# Fitting a nanobody to a response regulator domain

This site poses a problem of mixed chemistry: exposed hydrophobic side chains lie beside lysines, arginines and open stretches of backbone. A binder has to cover the nonpolar surface without stranding charges or hydrogen-bonding groups away from water. The target is a response regulatory domain-containing protein from Alphaproteobacteria.

Target sequence: MQIGVERSKAVDQRRVFVVDDDEITRAALQFMLHDKIETHELATPEEAFAGGVDGLKPHVALLGASFLKLKGPTLIGEFAAHFPDVRILIVCDKHDWPTAVEGIKAGAQGALLKPLTLEAVRKKVDTILRRCGAPPIVQRSVRK

Starting nanobody: EVQLVESGGGLVQAGGSLRLSCVASGITLDDDLMAWYRQPPGNERDWVATIFDGLPSYADSVKGRFTVSRDNAKNTLYLQMNSLEPEDTATYYCWDGPSRIWGQGTLVTVSS

Predicted complex (target, then binder):
């Protein structure tokens, strides 16, 4: 007896898709977020577009810069077409920053710069969610 | 509700300078993505500059003349524009990446 109740019972339907061809980066991001927000790993954009995780739609997509280098900045528009409400953060190192800028010009909402840290990743995702009107995943504990 | 309000535009002679300000409300600015765009009369909106985690990026047409900066204590994004040319005439817009919100724009006119 299969029960998909955990997804249908969630009052918070926020989701993060981690779309990166680097298994280590993908796993690290999933690990940093999984206990705070529903997070799914996808190896390619095509996997996400093909209904990847049971037709679920992300609020935030963490997109590896390698895909922008391969497919060009029009990939950002493809994500928006498949997921009209998605916010895109480009995952890159400093060497790929020019590629990330092209993605930003095409409509991405920010970036995650390597090396990745748990607090930085959660903060960037939280900022995106907060400004979309969604509840924060992490309470900010800066001064009182 | 996120709001962005630009100011500092005006009429300036070629070779002159202006500093544009974009004051944010409804958010507290930090190191997240913000940008300046401009729309020349009768043309489409063009990217000018981006700032993210202290890393600025510029369109080739403004490199060396324009400087984007952010003062989080004043909740304000700046665009310092030096060596202005008539081709810089446009309405300048502030943009916040995470919220996708635009400001209302501030007009810069550069006379020859």
């Amino acid at each position: 007896m299969q029960i998909g109740v955990e997804r249908s019972k969630a009052v918070d339907q926020r989701r993060v898709f981690v779309v990166d061809d680097d298994e280590i980066t993908r796993a690290a991001l999933q690990f940093m977020l999984h206990d705070k927000i529903e997070t799914h790993e996808l190896a390619t954009p095509e996997e996400a577009f093909a209904g990847g995780v049971d037709g679920l739609k992300p609020h935030v997509a963490l997109l590896g810069a390698s895909f922008l280098k391969l497919k060009g900045p029009t990939l950002i528009g493809e994500f928006a077409a498949h997921f009209p409400d998605v916010r895109i953060l480009i995952v890159c190192d400093k060497h790929d920053w020019p590629t990330a800028v092209e993605g930003i010009k095409a409509g991405a909402q920010g970036a995650l710069l390597k090396p990745l840290t748990l607090e930085a990743v959660r903060k960037k995702v939280d900022t995106i969610l907060r400004r979309c009107g969604a509840p924060p995943i992490v309470q900010r504990s800066v001064r009182k | 509700e996120v709001q962005l309000v630009e100011s500092g535009g005006g009429l300036v002679q070629a070779g002159g300078s202006l500093r544009l300000s974009c004051v944010a409300s409804g958010i507290t600015l930090d190191d997240d993505l913000m940008a300046w765009y401009r729309q020349p009369p009768g043309n489409e909106r063009d990217w000018v500059a981006t700032i993210f985690d202290g890393l600025p990026s510029y369109a080739d047409s403004v490199k060396g003349r324009f400087t984007v900066s952010r003062d989080n204590a004043k909740n304000t994004l700046y665009l310092q524009m030096n060596s202005l040319e008539p081709e810089d005439t446009a309405t300048y817009y502030c943009w916040d990446g995470p919220s996708r919100i635009w400001g209302q724009g501030t007009l810069v006119t550069v006379s020859s």

All structures and binding effects here are computed estimates, still to be confirmed by experiment. Residues are numbered sequentially along each chain, not by an antibody scheme. Every edit is to the binder, and each mutant is compared with the parent sequence, the best design at that point.

## Loop contacts with the target's helices and strands

As a variant of the parent sequence, D32N+L33S+D53W is predicted to be a much weaker binder. In the parent, Asp32 in CDR1 and Asp53 in CDR2 pair with the target's Lys124, while Leu33 rests on its Ile104, Gln109 and Gly110. The mutant has no reliable docked position. Lost charge and lost nonpolar contact could both contribute.

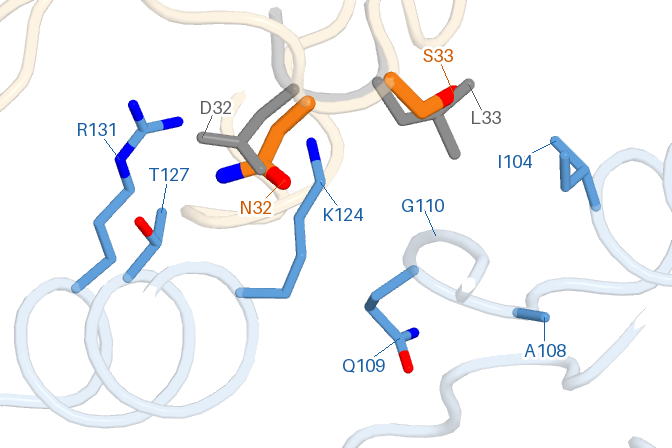
L33S and D32N, laid onto the earlier pose near target Ile104, Lys124 and Thr127, with old side chains gray, new ones orange and target residues blue. Throughout, dashed lines are the polar contacts of just the one model drawn; the text goes by what most predictions agree on, which may be fewer bonds.

For this binder, G97A is expected to hinder binding. Gly97 in CDR3 only grazes the target's Gln109, yet adding a methyl group leaves the docking uncertain. The contacts do not explain this; the loop may need glycine's backbone freedom.

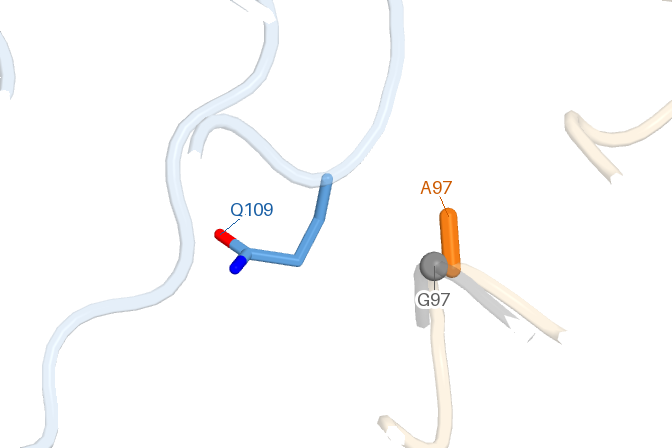
G97A beside target Gln109.

The computed verdict on S57R is reduced binding. Ser57 in CDR2 hydrogen-bonds to the target's Trp97 and touches its Val101. With arginine, no dependable complex emerges, perhaps because a long, charged side chain fits this nonpolar patch poorly.

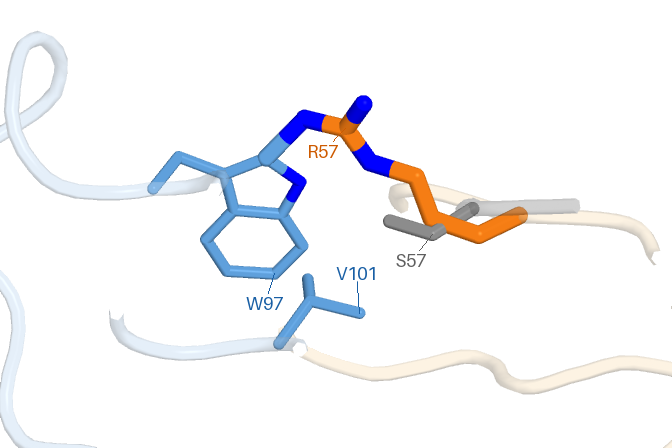
S57R with target Trp97 and Val101.

According to the structural model, F52D increases binding to the target. Phe52 in CDR2 lies against the target's Trp97, Ala111, Leu113 and Lys124. Aspartate instead accepts a hydrogen bond from the Ala111 backbone and forms a salt bridge with Lys124, which binder Asp32 lets go. Satisfying these polar groups seems worth more than the ring's packing. F52D joins the parent sequence.

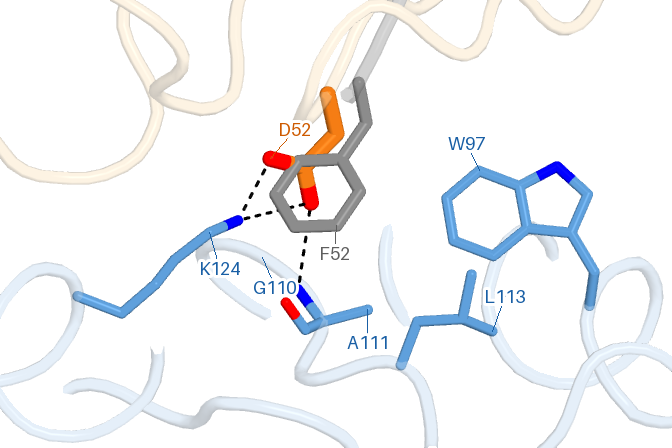
F52D among target Trp97, Ala111, Leu113 and Lys124.

Binding-wise, the R100L variant is predicted to be severely impaired. Arg100 in CDR3 hydrogen-bonds to the backbone of target Val86 and leans on Arg87 despite their like charges. Leucine removes that repulsion but cannot donate a side-chain hydrogen bond, which may be why the mutant finds no settled position.

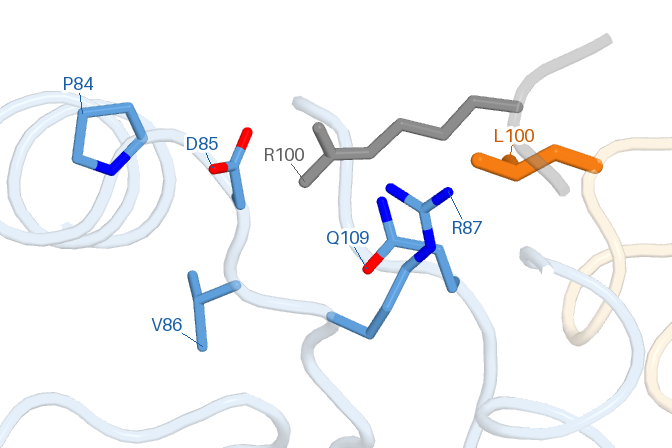
R100L near target Val86 and Arg87.

## CDR2 and the target's Ala111 and Trp97

Following D52G, this binder is expected to bind far less tightly. Glycine has no side chain to reach the target's Ala111 backbone or Lys124, and the docking becomes unreliable. The earlier gain therefore appears to come from the carboxylate, beyond simply removing a bulky ring.

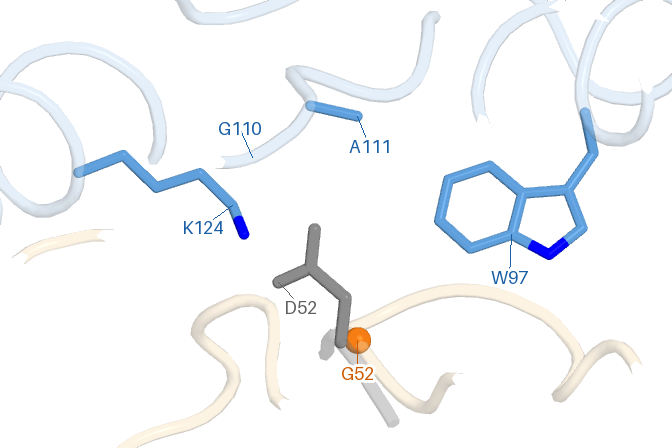
D52G with target Ala111 and Lys124.

S57A makes a stronger predicted binder than the parent sequence. Serine's hydrogen bond to the target's Trp97 disappears, but alanine nestles against Trp97 and Val101, and the backbone of binder Pro56 now hydrogen-bonds to Trp97. A small nonpolar group seems to suit the patch when the backbone can supply the polar partner. S57A is carried forward.

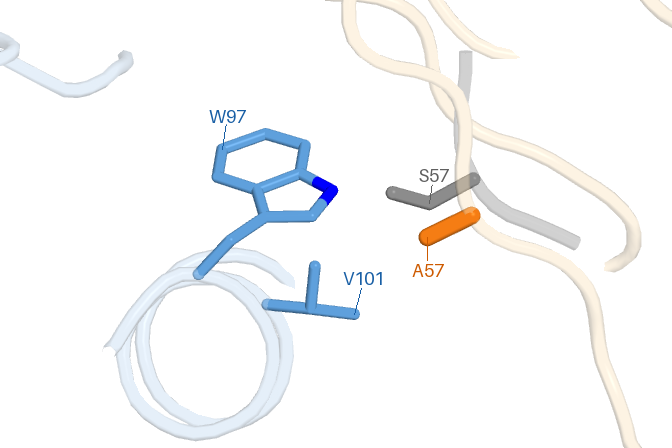
S57A against target Trp97 and Val101.

## CDR1 and the surface around the target's Ile104

L33D is computed to hinder binding. Aspartate touches the same target residues as leucine: Ile104, Gln109 and Gly110. It gains no salt bridge, so the likely cost is pulling a charge out of water against a partly nonpolar surface.

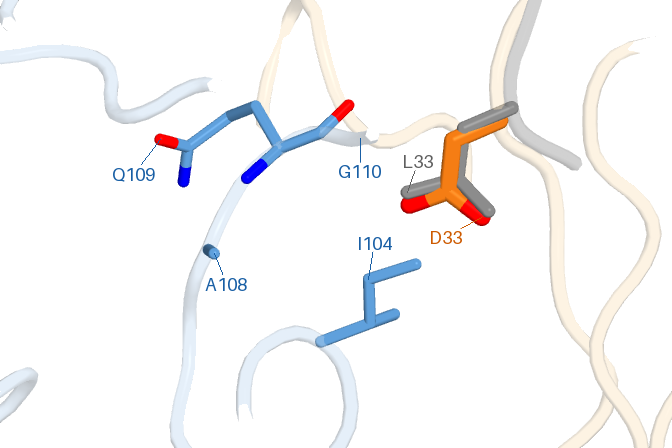
L33D beside target Ile104, Gln109 and Gly110.

For I27V+D32L+D53H, the predicted verdict is sharply reduced binding. Val27 keeps isoleucine's contact with the target's Arg131. Leu32, however, trades the salt bridge that Asp32 now makes with Arg131 for packing on Lys124 and Thr127, and His53 only brushes Lys124, the former partner of Asp53. Binder Pro98 also leaves Thr127. The lost ion pairs are plausible causes, though no edit is isolated.

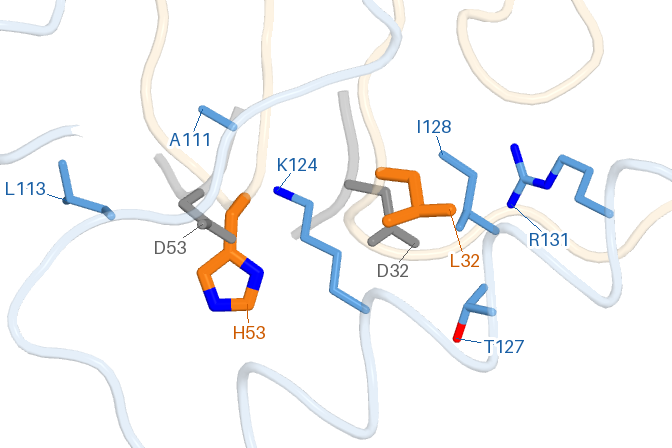
D32L and D53H near target Lys124, Thr127 and Arg131.

In the model, L33I greatly decreases binding. Isoleucine still meets the target's Ile104, Gln109 and Gly110, but binder Asp32 loses touch with Thr127, and binder Thr50 with Ile104. The isomer's shape may displace its neighbours, although the contacts hardly account for so large a drop.

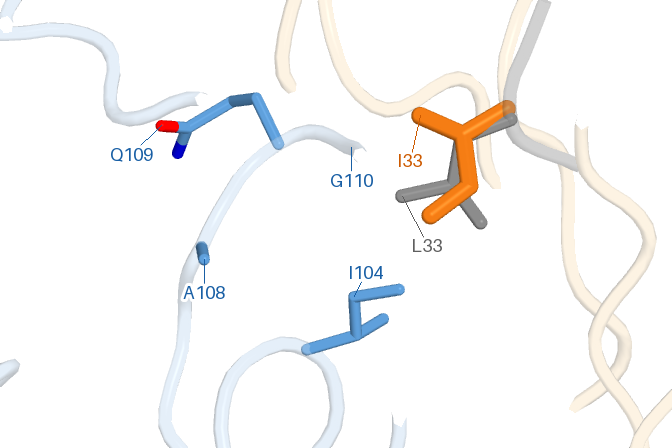
L33I with target Ile104, Gln109 and Gly110.

## CDR3 and its neighbouring loops

Binding-wise, D52W+G97L+P98E is expected to be badly impaired. It removes the carboxylate that holds the target's Ala111 and Lys124, enlarges Gly97, and puts a charge where Pro98 lies on target Thr127, Ile128 and Arg131. No trustworthy complex results. This agrees with the single edits D52G and G97A, but leaves the effect of P98E unknown.

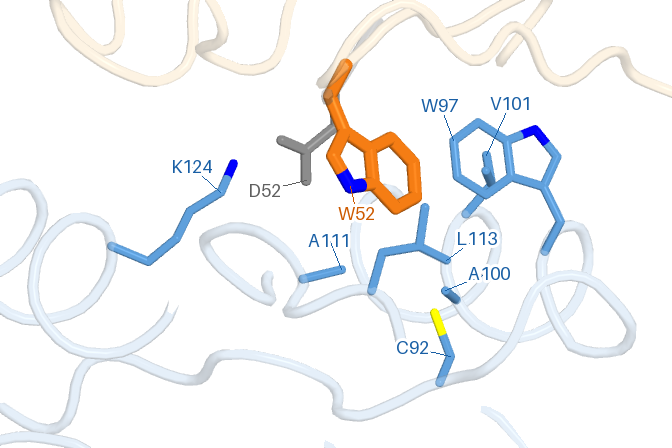
D52W among target Trp97, Ala111, Leu113 and Lys124.

Following L33Y+D96G+S99G, the binder is predicted to hold the target much less tightly. Asp96 and Ser99 in CDR3 give up their salt bridge and packing, respectively, with the target's Arg131, while a large ring replaces leucine beside Ile104. The placement is uncertain, and crowding, lost charge or a looser loop could each be responsible.

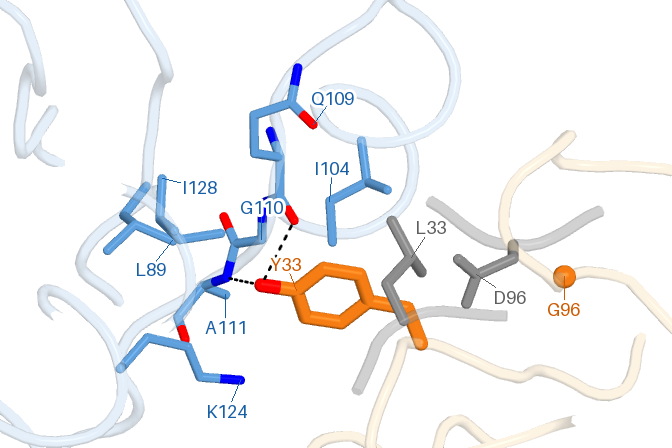
L33Y and D96G near target Ile104, Gln109 and Ile128.

Relative to the parent sequence, D53G+A57R+G97L is a far weaker binder in the prediction. The nanobody docks differently. Gly53 has no lasting contact in place of the salt bridge to target Lys124, Arg57 lies on Trp97 and Leu113 instead of Trp97 and Val101, and Leu97 reaches Ile104. These new contacts apparently do not replace the old fit.

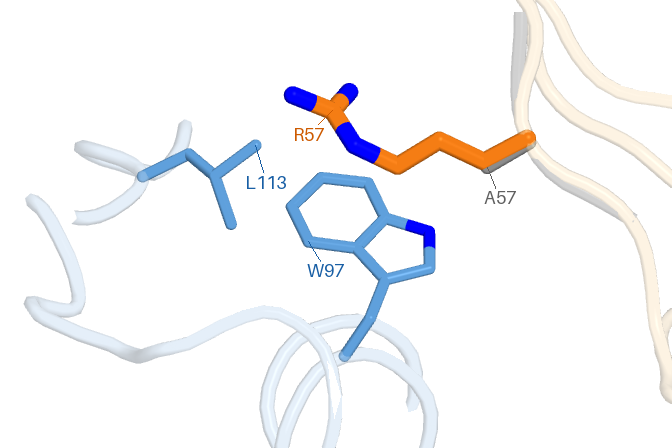
A57R near target Trp97 and Leu113, with the old binder laid onto the new pose.

## The flanks at the target's Arg131 and Trp97

For this binder, P98I is predicted to help binding. Isoleucine keeps proline's contacts with the target's Ile128 and Arg131 but not Thr127. Binder Thr28 loses a backbone hydrogen bond to Arg131, Ser99 slips away from that arginine, and Thr50 leaves Ile104. These losses do not explain a gain; a better nonpolar fit or freer backbone might. P98I is kept.

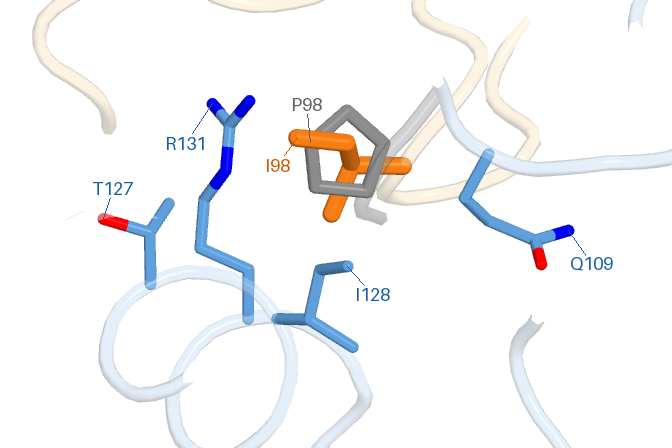
P98I near target Thr127, Ile128 and Arg131.

The modelled verdict on D30E+L33V+S99D is improved binding. The longer Glu30 pairs with the target's Arg130, whereas Asp30 pairs with Lys123. Val33 retains leucine's partners, and Asp99 turns a glancing contact with Arg131 into a salt bridge. Binder Trp95 gains packing on Ile104 and Arg100 hydrogen-bonds to the Gly107 backbone, while Ile98 leaves Ile128 and Arg100 leaves Arg87. Better charge matching may contribute, but the credit belongs to the set, which enters the parent sequence together.

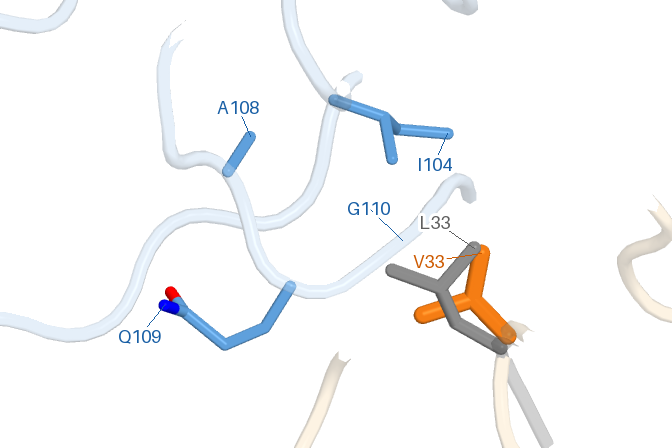
L33V against target Ile104, Gln109 and Gly110.

According to the model, P56L leaves binding essentially unaffected. This CDR2 position hydrogen-bonds to the target's Trp97 through its backbone, which leucine does too, so the side chain probably matters little. The parent sequence keeps proline.

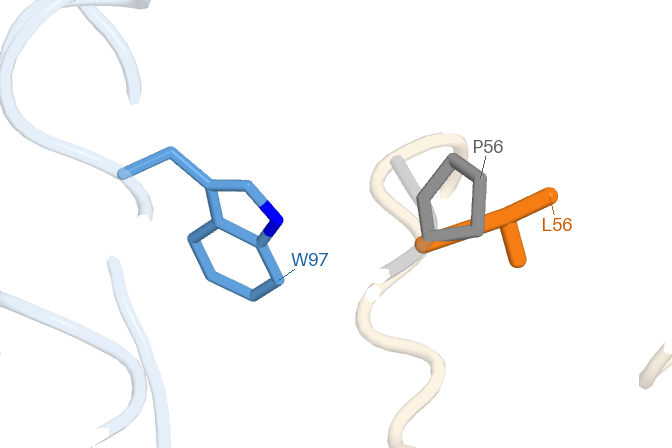
P56L beside target Trp97.

## What the target asks of a binder

The best design carries D30E+L33V+F52D+S57A+P98I+S99D. It has a confidently modelled interface and is predicted to bind far better than the starting nanobody.

Final sequence: EVQLVESGGGLVQAGGSLRLSCVASGITLEDDVMAWYRQPPGNERDWVATIDDGLPAYADSVKGRFTVSRDNAKNTLYLQMNSLEPEDTATYYCWDGIDRIWGQGTLVTVSS

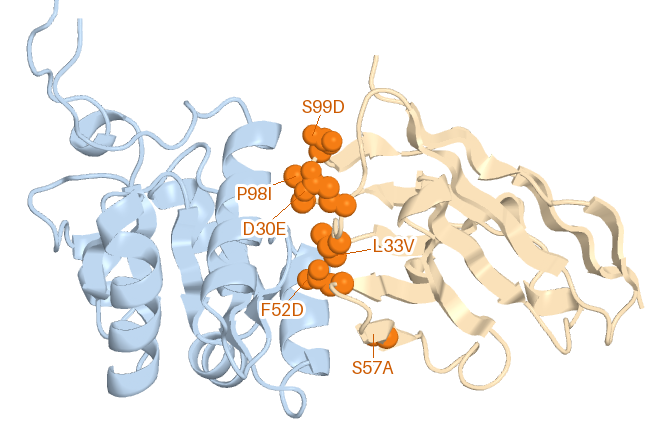
The final complex, with the target pale blue, the binder pale orange and side chains that differ from the start as orange spheres.

The predictions favor acidic side chains along the target's basic helix. Binder Asp52 has the most direct support, joining Lys124 to the Ala111 backbone. Asp53 also pairs with Lys124, Asp31 with Lys123, Glu30 with Arg130, and Asp32, Asp96 and Asp99 with Arg131, though none of these is tested alone.

Nonpolar contacts are favored where they fit closely: binder Ala57 on the target's Trp97 and Val101, leucine or valine at binder position 33 on Ile104, and Ile98 along Arg131. Binder Trp47, Leu55 and Trp95 add packing but are never varied. CDR3 does best keeping Gly97 and an Arg100 that can hydrogen-bond to target backbone, while position 56 accepts proline or leucine.

The predictions argue against stripping the binder's carboxylates, placing arginine at 57 or aspartate at 33, enlarging Gly97, and replacing Arg100 with leucine. They also warn against treating hydrophobic residues as interchangeable, since isoleucine at 33 fares much worse than leucine while touching the same target residues.